# Designing a Minibinder Against an SDR Family Oxidoreductase, One Trial at a Time

The target is an SDR family oxidoreductase from Actinomycetes.

Target sequence: MVERGSRVGVHVSSIASQPPQRTEVSYAAAKAALNTYSRELATEVGEHGVRVICFLPGFVVTDGATAHLKRMAEKQGVTTDEATQQIVDHLKVPMGRPGDPEDVAEMITFLASGRAKWLTGAQFRVDGGIIPTV

Starting binder, a 63-residue minibinder: SSDLTLDEFIEELSKITFKDLVAKANKKLPNPKNVFFFHEGDFYDDPEKAIKETDKFIKKLIQ

This is the structural model for those sequences.
């Protein structure tokens, strides 16, 4: 049964917020601040029936990203698939491939749904296993 | 730019992909009025402003 009037805040953070450090310190720091803010907001608004979820995606190849990968591939003299795999290998993705945007969007939709009504103040890593720590 | 490291390139991609993911998820929601997305642009560029805008929005929501 879908819960009526449920309200959910979804913060889109990044695995960049978690060790090991791979990106600019300012980006990583901003995403880490977002993780903390998301957790504290959940505490503040929970009594009002508002859930707050923090989502940490990894490397996901959307249509928008494909255009940029194609340009990178052209500059390197490789195919788009080869450029994409270069990033997968660099990130050491255990599943050996980028995230499928449809699958990731389904997870976001689930977390925002009434099926997740006991979930608030939590961080959900959706990264194919990139981050090696708990 | 040809000057970006691979990690810097991945960071720039994430700004595009996360926006795309929010848009795709929002289209799947049966009742999108009840779901509020807050994403990286606001916190990276001006976190104090992003926090203030979110706090103002949440205050209206819980009244």
């Amino acid at each position: 049964m879908v819960e009526r009037g449920s309200r959910v805040g979804v913060h889109v953070s990044s695995i960049a917020s978690q060790p090991p450090q791979r990106t600019e310190v300012s980006y990583a720091a901003a995403k880490a601040a977002l993780n903390t803010y998301s957790r504290e907001l959940a505490t503040e608004v929970g009594e009002h029936g508002v859930r707050v979820i923090c989502f940490l995606p990894g490397f996901v190849v959307t249509d928008g990203a494909t255009a940029h990968l194609k340009r990178m591939a052209e500059k390197q003299g490789v195919t788009t698939d080869e450029a994409t795999q270069q990033i997968v290998d660099h990130l050491k993705v255990p599943m050996g491939r980028p995230g499928d945007p449809e699958d990731v969007a389904e997870m976001i939709t689930f977390l925002a749904s009434g099926r997740a009504k006991w979930l608030t103040g939590a961080q959900f890593r959706v990264d194919g296993g990139i981050i090696p720590t708990v | 730019s040809s000057d970006l490291t691979l990690d810097e390139f991945i960071e720039e991609l994430s700004k595009i992909t996360f926006k795309d993911l929010v848009a795709k998820a929002n289209k799947k929601l049966p009742n999108p009025k009840n779901v509020f997305f807050f994403h990286e642009g606001d916190f990276y560029d001006d976190p104090e402003k992003a926090i203030k805008e979110t706090d103002k929005f949440i205050k209206k929501l819980i009244q």

Every structure and every binding outcome described here was computed, not measured in a laboratory.

## Trial 1: Asp20→Glu / Thr54→Trp

Against the starting design, the Asp20→Glu / Thr54→Trp variant was predicted to win on affinity, and it became the current lead. Residue 20 sits in the binder's first helix, where Asp20 hydrogen-bonded to the target's Thr62 and to the backbone of Gly64. Glu20 kept both bonds. Residue 54, in the second helix, lay against the target's Tyr37 before and after. The contacts therefore don't explain the gain. Tryptophan's larger aromatic surface may cover Tyr37 better, but the two substitutions were not separated.

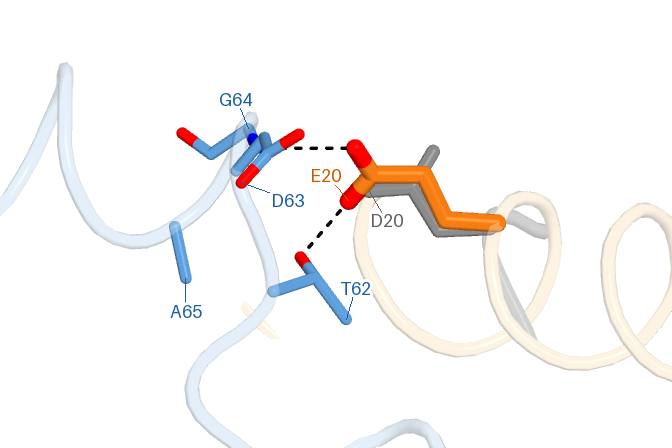
Asp20→Glu beside the target's Thr62, Asp63, Gly64 and Ala65, with the old side chain in gray, the new one in orange and the target's residues in blue. Only one of the repeated predictions is pictured each time, with dashes for its possible hydrogen bonds; a bond that most other predictions lack is treated as absent in the text.

## Trial 2: Glu11→Gln / Phe18→Leu

In silico, Glu11→Gln / Phe18→Leu was not expected to alter affinity for the target, so the current lead stayed as it was. Both positions are in helix 1. Glu11 touched the target's Thr23 and Tyr27 but sat near Glu24, a like charge. Gln11 kept the two contacts and hydrogen-bonded to Glu24's backbone. Leu18 held on to the target's Val12 and Pro57 but lost Ser14, which Phe18 had reached. A plausible reading is that relief from the like charge offset the smaller side chain at 18.

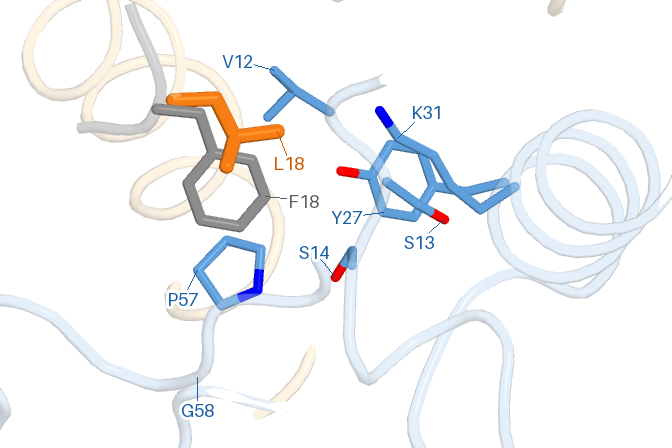
Phe18→Leu near the target's Val12, Ser14, Tyr27 and Pro57.

## Trial 3: Phe38→Arg / Glu40→Asp

The variant carrying Phe38→Arg / Glu40→Asp was predicted to bind the target about as tightly as the current lead, which was kept. Residue 38 lies in the binder's strand, whose backbone pairs with the target's Val10 and Val12. Arg38 preserved that pairing and the contact with His11. In the following loop, Glu40 had formed a salt bridge with the target's Lys31 and touched Tyr27. Asp40 was left with only a marginal contact to Lys31, probably because its side chain is shorter. The prediction registered no clear cost for the pair.

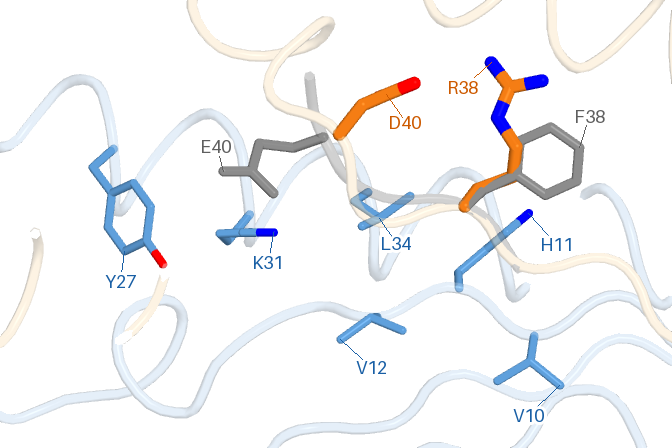
Phe38→Arg and Glu40→Asp near the target's His11, Tyr27, Lys31 and Leu34.

## Trial 4: Phe43→Ile / Leu61→Arg

Phe43→Ile / Leu61→Arg seemed not to matter for predicted binding, and neither substitution was carried forward. In the loop before helix 2, Phe43 had rested on the target's Ala33 and Leu34; Ile43 touched Tyr37 instead. Near the end of helix 2, Leu61 had met only the target's Arg7. Arg61 reached Arg4, Gly5, Arg7 and Val50 and hydrogen-bonded to the backbone of His48. Those extra contacts may have been offset by placing a positive charge beside two target arginines.

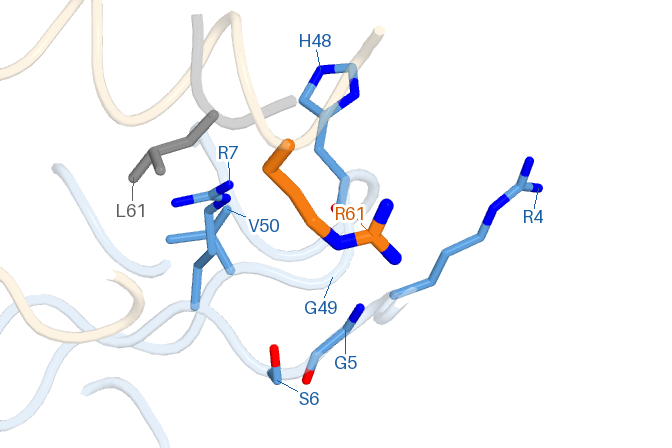
Leu61→Arg near the target's Arg4, Arg7, His48 and Val50, with the old binder laid onto the new pose.

## Trial 5: Leu21→Trp / Phe36→Ala

The thing to know about Leu21→Trp / Phe36→Ala is that it was predicted to weaken the interaction with the target, so the current lead stood. Leu21, in helix 1, fitted among the target's Val60, Thr62, Pro101 and Val104. Trp21 gave up Val60 and Thr62 while adding Val12, Phe55, Pro57 and Ile108. Nearby, Phe18 lost its contacts with Ser14 and Pro57, perhaps because the bulkier tryptophan disturbed the local packing. In the strand, Ala36 kept the backbone pairing with the target's Val8 and Val10, but its side chain is much smaller. The trial cannot divide the blame.

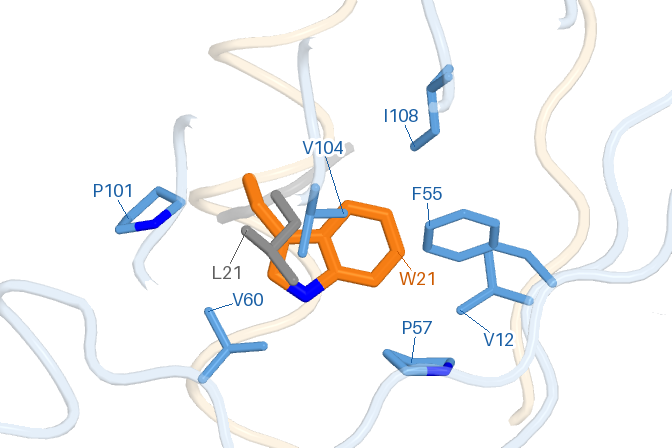
Leu21→Trp among the target's Val12, Phe55, Pro57, Val60, Pro101, Val104 and Ile108.

## Trial 6: Glu20→His / Asn34→Gln

Glu20→His / Asn34→Gln was predicted to bind the target less tightly than the current lead, which remained in place. His20 still touched the target's Thr62 but lost the hydrogen bonds to Thr62 and to Gly64's backbone. In the loop before the strand, Gln34 kept its backbone pairing with Val8 and gained contacts with Val2, Ser6 and Arg7, plus hydrogen bonds to Ser6 and to Glu3's backbone. Losing Glu20's hydrogen bonds may have outweighed those gains, though the substitutions were tested only together.

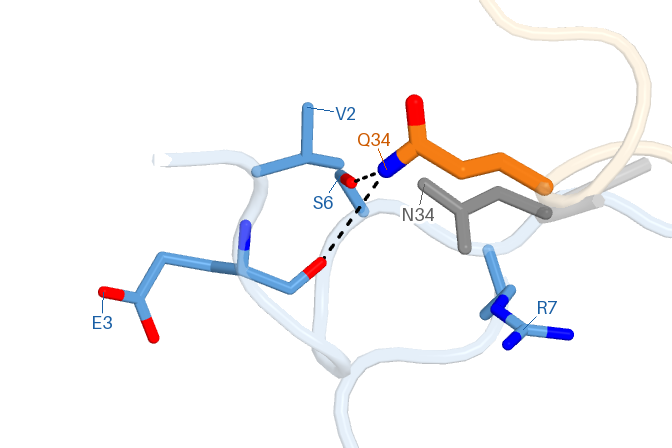
Asn34→Gln near the target's Val2, Glu3, Ser6 and Arg7.

## Trial 7: Thr17→Ile / Trp54→Thr

Against the current lead, the Thr17→Ile / Trp54→Thr variant was predicted to tie on affinity, and the lead was unchanged. Thr17, in helix 1, had touched the target's Thr62 and Ala65. Ile17 kept Ala65, dropped Thr62 and added Phe59 and Val60. Residue 54 returned to the starting threonine and still met Tyr37. Either tryptophan matters little here, or the greasier Ile17 made up for its loss; this pairing can't say which.

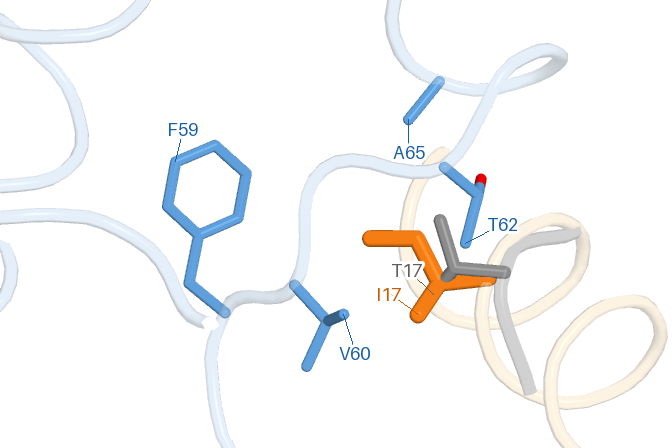
Thr17→Ile near the target's Phe59, Val60, Thr62 and Ala65.

## Trial 8: Leu13→Ile / Leu21→Trp

In silico, Leu13→Ile / Leu21→Trp was expected to lower affinity for the target, so neither change was kept. Leu13, in helix 1, had rested on the target's Ala65, His68 and Leu69; Ile13 exchanged Leu69 for Phe59. Trp21 again spread across Val12, Phe55, Pro57 and Ile108, this time keeping Val60 but not Thr62. Phe18 again lost Ser14 and Pro57. The repeat fits the idea that tryptophan is too bulky at 21, although Ile13 may share responsibility.

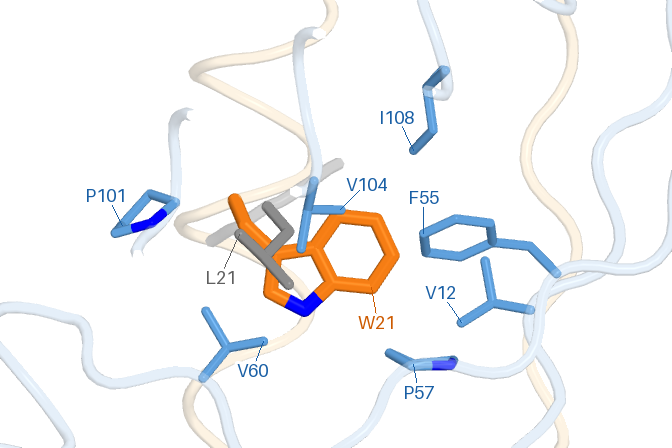
Leu21→Trp among the target's Val12, Phe55, Pro57, Val60, Pro101, Val104 and Ile108.

## Trial 9: Phe18→Tyr / Lys28→Tyr

The Phe18→Tyr / Lys28→Tyr variant was predicted to bind the target less tightly than the current lead, which held its place. Both residues are in helix 1. Tyr18 gained a hydrogen bond to the target's Tyr27 but lost contact with Ser14 and Pro57. Lys28 had made salt bridges with Glu102 and Glu106. Tyr28 kept only a hydrogen bond to Glu102, along with contacts to Glu102, Ala105 and Thr109. Losing a positive charge opposite two acids is a likely contributor.

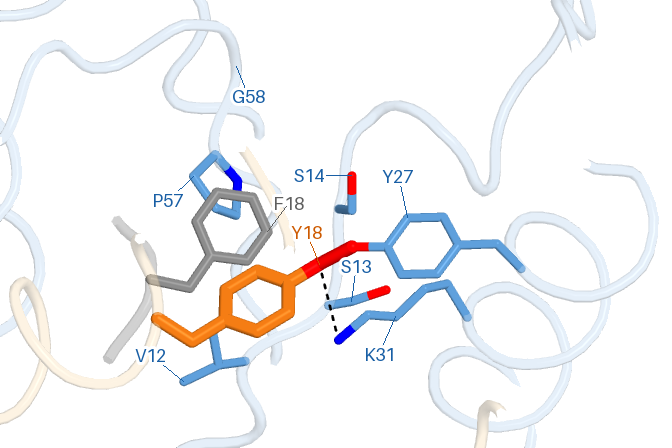
Phe18→Tyr near the target's Val12, Ser14, Tyr27 and Pro57.

## Trial 10: Val35→Asn / Trp54→Ala

Val35→Asn / Trp54→Ala seemed to hurt predicted binding, and the current lead was retained. Val35, at the start of the strand, had sat firmly against the target's Ala112. Asn35 made only loose contact there and with Ser6, Arg7 and Val8. A polar side chain probably suits this nonpolar contact poorly. Ala54 still touched Tyr37 but offers far less surface than tryptophan, so it may also have contributed.

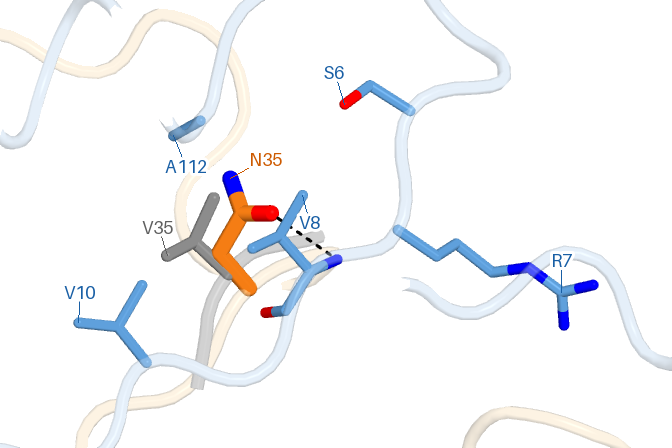
Val35→Asn near the target's Ser6, Arg7, Val8 and Ala112.

## Trial 11: Glu11→Asp / His39→Asp / Tyr44→Phe

The thing to know about Glu11→Asp / His39→Asp / Tyr44→Phe is that it was predicted to strengthen the interaction with the target; all three substitutions joined the current lead. Asp11 kept the target's Tyr27, lost Thr23 and no longer sat close to Glu24. Easing that like-charge contact may have helped, although Gln11 had brought no net gain in its own pairing. Just after the strand, His39 had touched Val12; Asp39 made only glancing contacts with Val12, Lys31 and Leu34. In the next loop, Phe44 gave up Tyr44's hydrogen bond to Ser26 but still lay against Ser26, exchanging Ala30 for Ala29. The gain belongs to the trio.

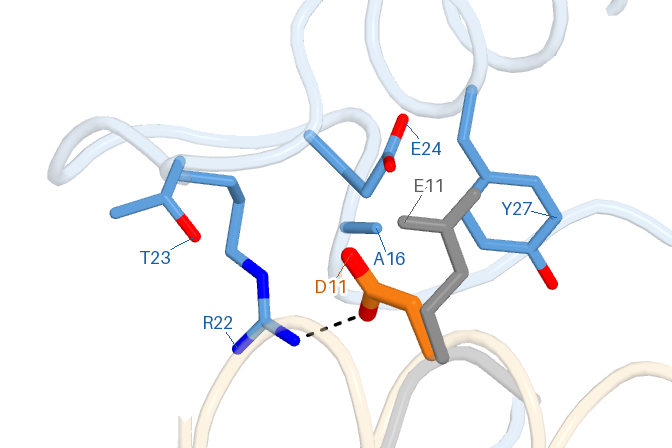
Glu11→Asp near the target's Thr23, Glu24 and Tyr27.

## Trial 12: Ala25→Val / Leu29→Gln / Asp39→Pro

Consider Ala25→Val / Leu29→Gln / Asp39→Pro, which was predicted to worsen binding and left the current lead untouched. In helix 1, Val25 kept Ala25's contacts with the target's Ala105 and Ile108. Just beyond that helix, Gln29 lost Leu29's firm contact with Thr109. Pro39 had no lasting contact, and neighboring Phe38 lost its backbone pairing with Val12. Proline's rigidity may have disturbed that end of the strand, but the three changes were not isolated.

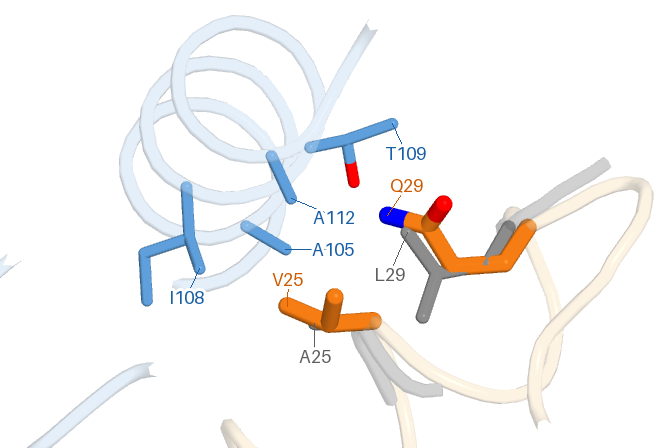
Ala25→Val and Leu29→Gln near the target's Ala105, Ile108, Thr109 and Ala112.

## Trial 13: Leu13→Ile / Glu20→Arg / Ile62→Met

Against the current lead, the Leu13→Ile / Glu20→Arg / Ile62→Met variant was predicted to lose on affinity by a large margin, and it was dropped. Arg20 touched the target's Thr62 but had neither of Glu20's hydrogen bonds, to Thr62 and Gly64's backbone. Ile13 kept His68 and gained Leu69 while losing Phe59 and Ala65. Near the end of helix 2, Met62 kept His48 but lost Val45. Reversing the charge at 20 may be a large part of the drop, but the trial doesn't prove it.

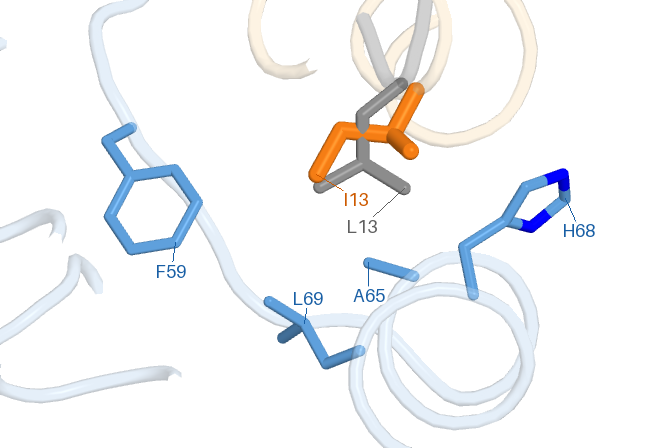
Leu13→Ile near the target's Phe59, Ala65, His68 and Leu69.

## Trial 14: Phe9→Tyr / Phe18→Val / Phe36→His

In silico, Phe9→Tyr / Phe18→Val / Phe36→His was expected to lower affinity for the target, and the current lead continued. In helix 1, Tyr9 gained hydrogen bonds to the backbones of the target's His68 and Leu69 while still resting on His68, Met72 and Ile87. Val18 kept only Val12, losing Ser14 and Pro57. In the strand, His36 retained the backbone pairing with Val8 and Val10 but lost Phe36's contact with Arg7. Reduced hydrophobic contact at 18 and 36 may outweigh the new bonds at 9.

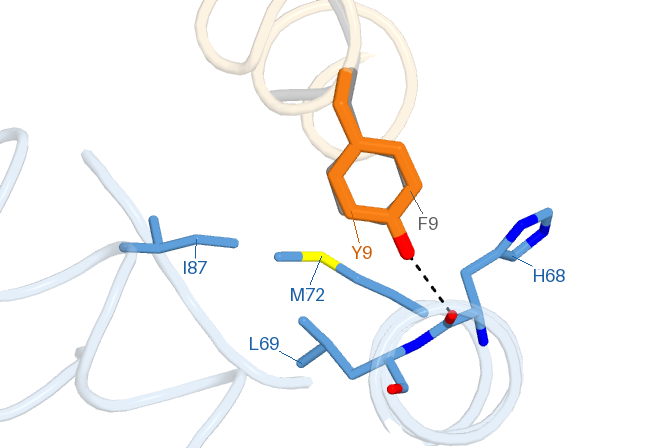
Phe9→Tyr near the target's His68, Leu69, Met72 and Ile87.

## Trial 15: Ala25→Val / Phe38→Met

The Ala25→Val / Phe38→Met variant was predicted to bind the target less tightly than the current lead, so it was set aside. Val25 again kept the target's Ala105 and Ile108. Met38 preserved the backbone pairing with Val10 and Val12 and the contact with His11, and added Tyr37. Nothing lost at either position accounts for the result. Phe38's aromatic ring may suit this spot better than methionine, but Ala25→Val came along with it.

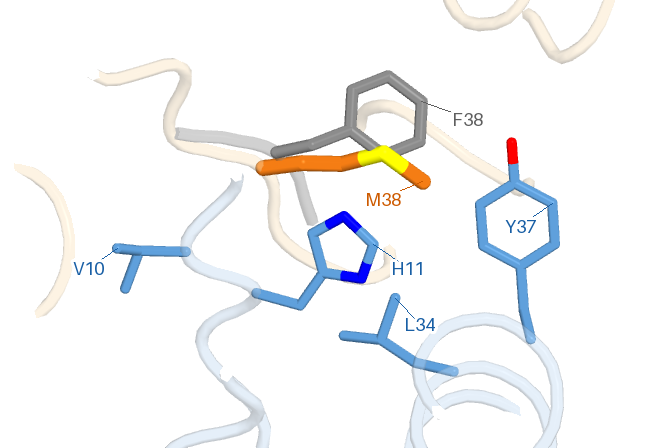
Phe38→Met near the target's Val10, His11, Leu34 and Tyr37.

## Trial 16: Thr17→Ala / Phe44→Leu

Thr17→Ala / Phe44→Leu seemed to help predicted binding, and both substitutions entered the current lead. Ala17 kept the target's Thr62 but lost Ala65. In the loop after the strand, Leu44 stayed against Ser26 and exchanged Ala29 for Ala30. These contacts are no richer than before, so they don't explain the gain. Both new side chains are nonpolar and smaller, which may ease the fit, but neither was tested alone.

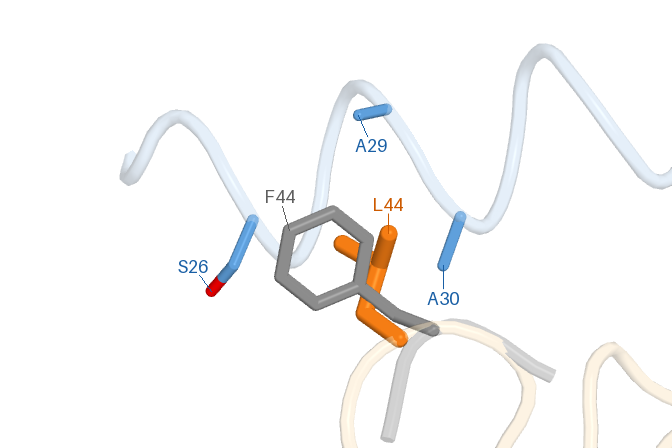
Phe44→Leu near the target's Ser26, Ala29 and Ala30.

## Trial 17: Asp7→Glu / Phe36→Ser / Phe38→Met

The thing to know about Asp7→Glu / Phe36→Ser / Phe38→Met is that it was predicted to weaken the interaction with the target, so none of it was adopted. Near the start of helix 1, Asp7 had hydrogen-bonded to the target's His90. Glu7 touched His90 without that bond and also met Glu24, a like charge. Ser36 kept the backbone pairing with Val8 and Val10 but lost Arg7. Met38 kept His11 and Tyr37 but lost Leu34. Weaker side-chain contact in the strand may have contributed, alongside the change at 7.

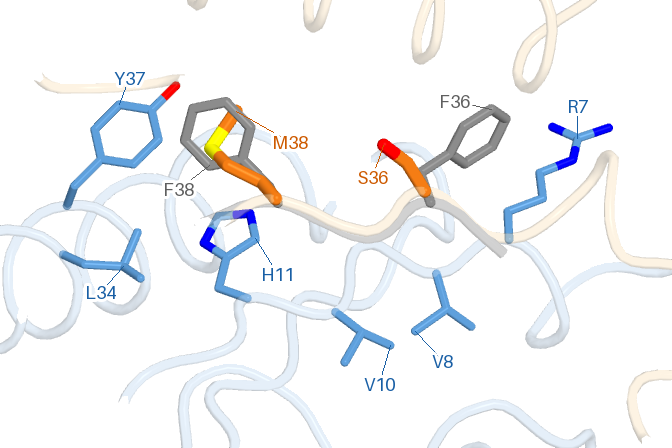
Phe36→Ser and Phe38→Met near the target's Arg7, His11, Leu34 and Tyr37.

## The final design

The best design overall is the lead set in Trial 16. It carries Glu11→Asp, Thr17→Ala, Asp20→Glu, His39→Asp, Tyr44→Leu and Thr54→Trp, and is predicted to bind far better than the starting design.

Final sequence: SSDLTLDEFIDELSKIAFKELVAKANKKLPNPKNVFFFDEGDFLDDPEKAIKEWDKFIKKLIQ

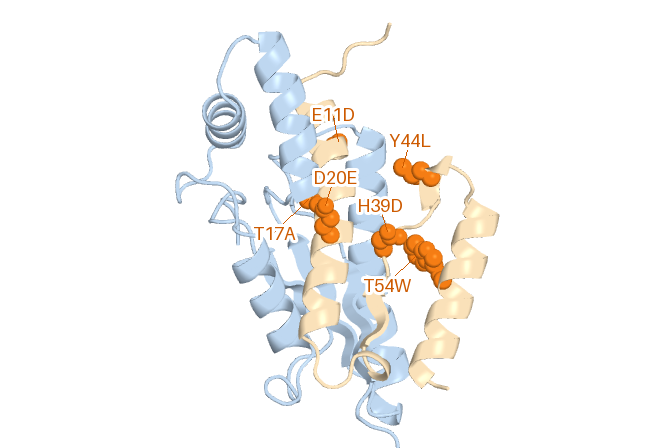
The whole final complex, with the target in pale blue, the binder in pale orange and the side chains that differ from the start as orange spheres.

## What this target wants from a binder

The predictions favor a first helix with a hydrophobic face. Phe9, Leu13, Phe18 and Leu21 cover the target's nonpolar patches, and every trial that placed tryptophan at 21 or isoleucine at 13 fared worse, always with other changes present. Leucine at 18 was tolerated in its pairing; tyrosine and valine appeared only in losing combinations. Small alanine looks preferable to valine at 25.

Charge matters along the same helix. An acid at 20 can hydrogen-bond to the target's Thr62 and Gly64, and the predictions disfavored the combinations with histidine or arginine there. Lys28 faces Glu102 and Glu106, so a positive charge is the sensible choice. Near Glu24, the short acid Asp11 was part of a winning set, while Asp7 looks safer than glutamate.

In the strand, backbone pairing with the target's Val8, Val10 and Val12 persisted through most substitutions, yet side chains still seemed to count. The predictions favor phenylalanine at 36 and a nonpolar residue at 35. At 38, phenylalanine looks better than methionine, though arginine was tolerated in one pairing. Proline at 39 is best avoided.

Beyond the strand, a nonpolar residue at 44 suits the surface around Ser26 and Ala30. Trp54 covers Tyr37 in the final design, but its separate value remains unsettled. Ile62 is a reasonable residue to keep against Val45 and His48. Above all, the predictions favor well-placed contacts over simply more of them.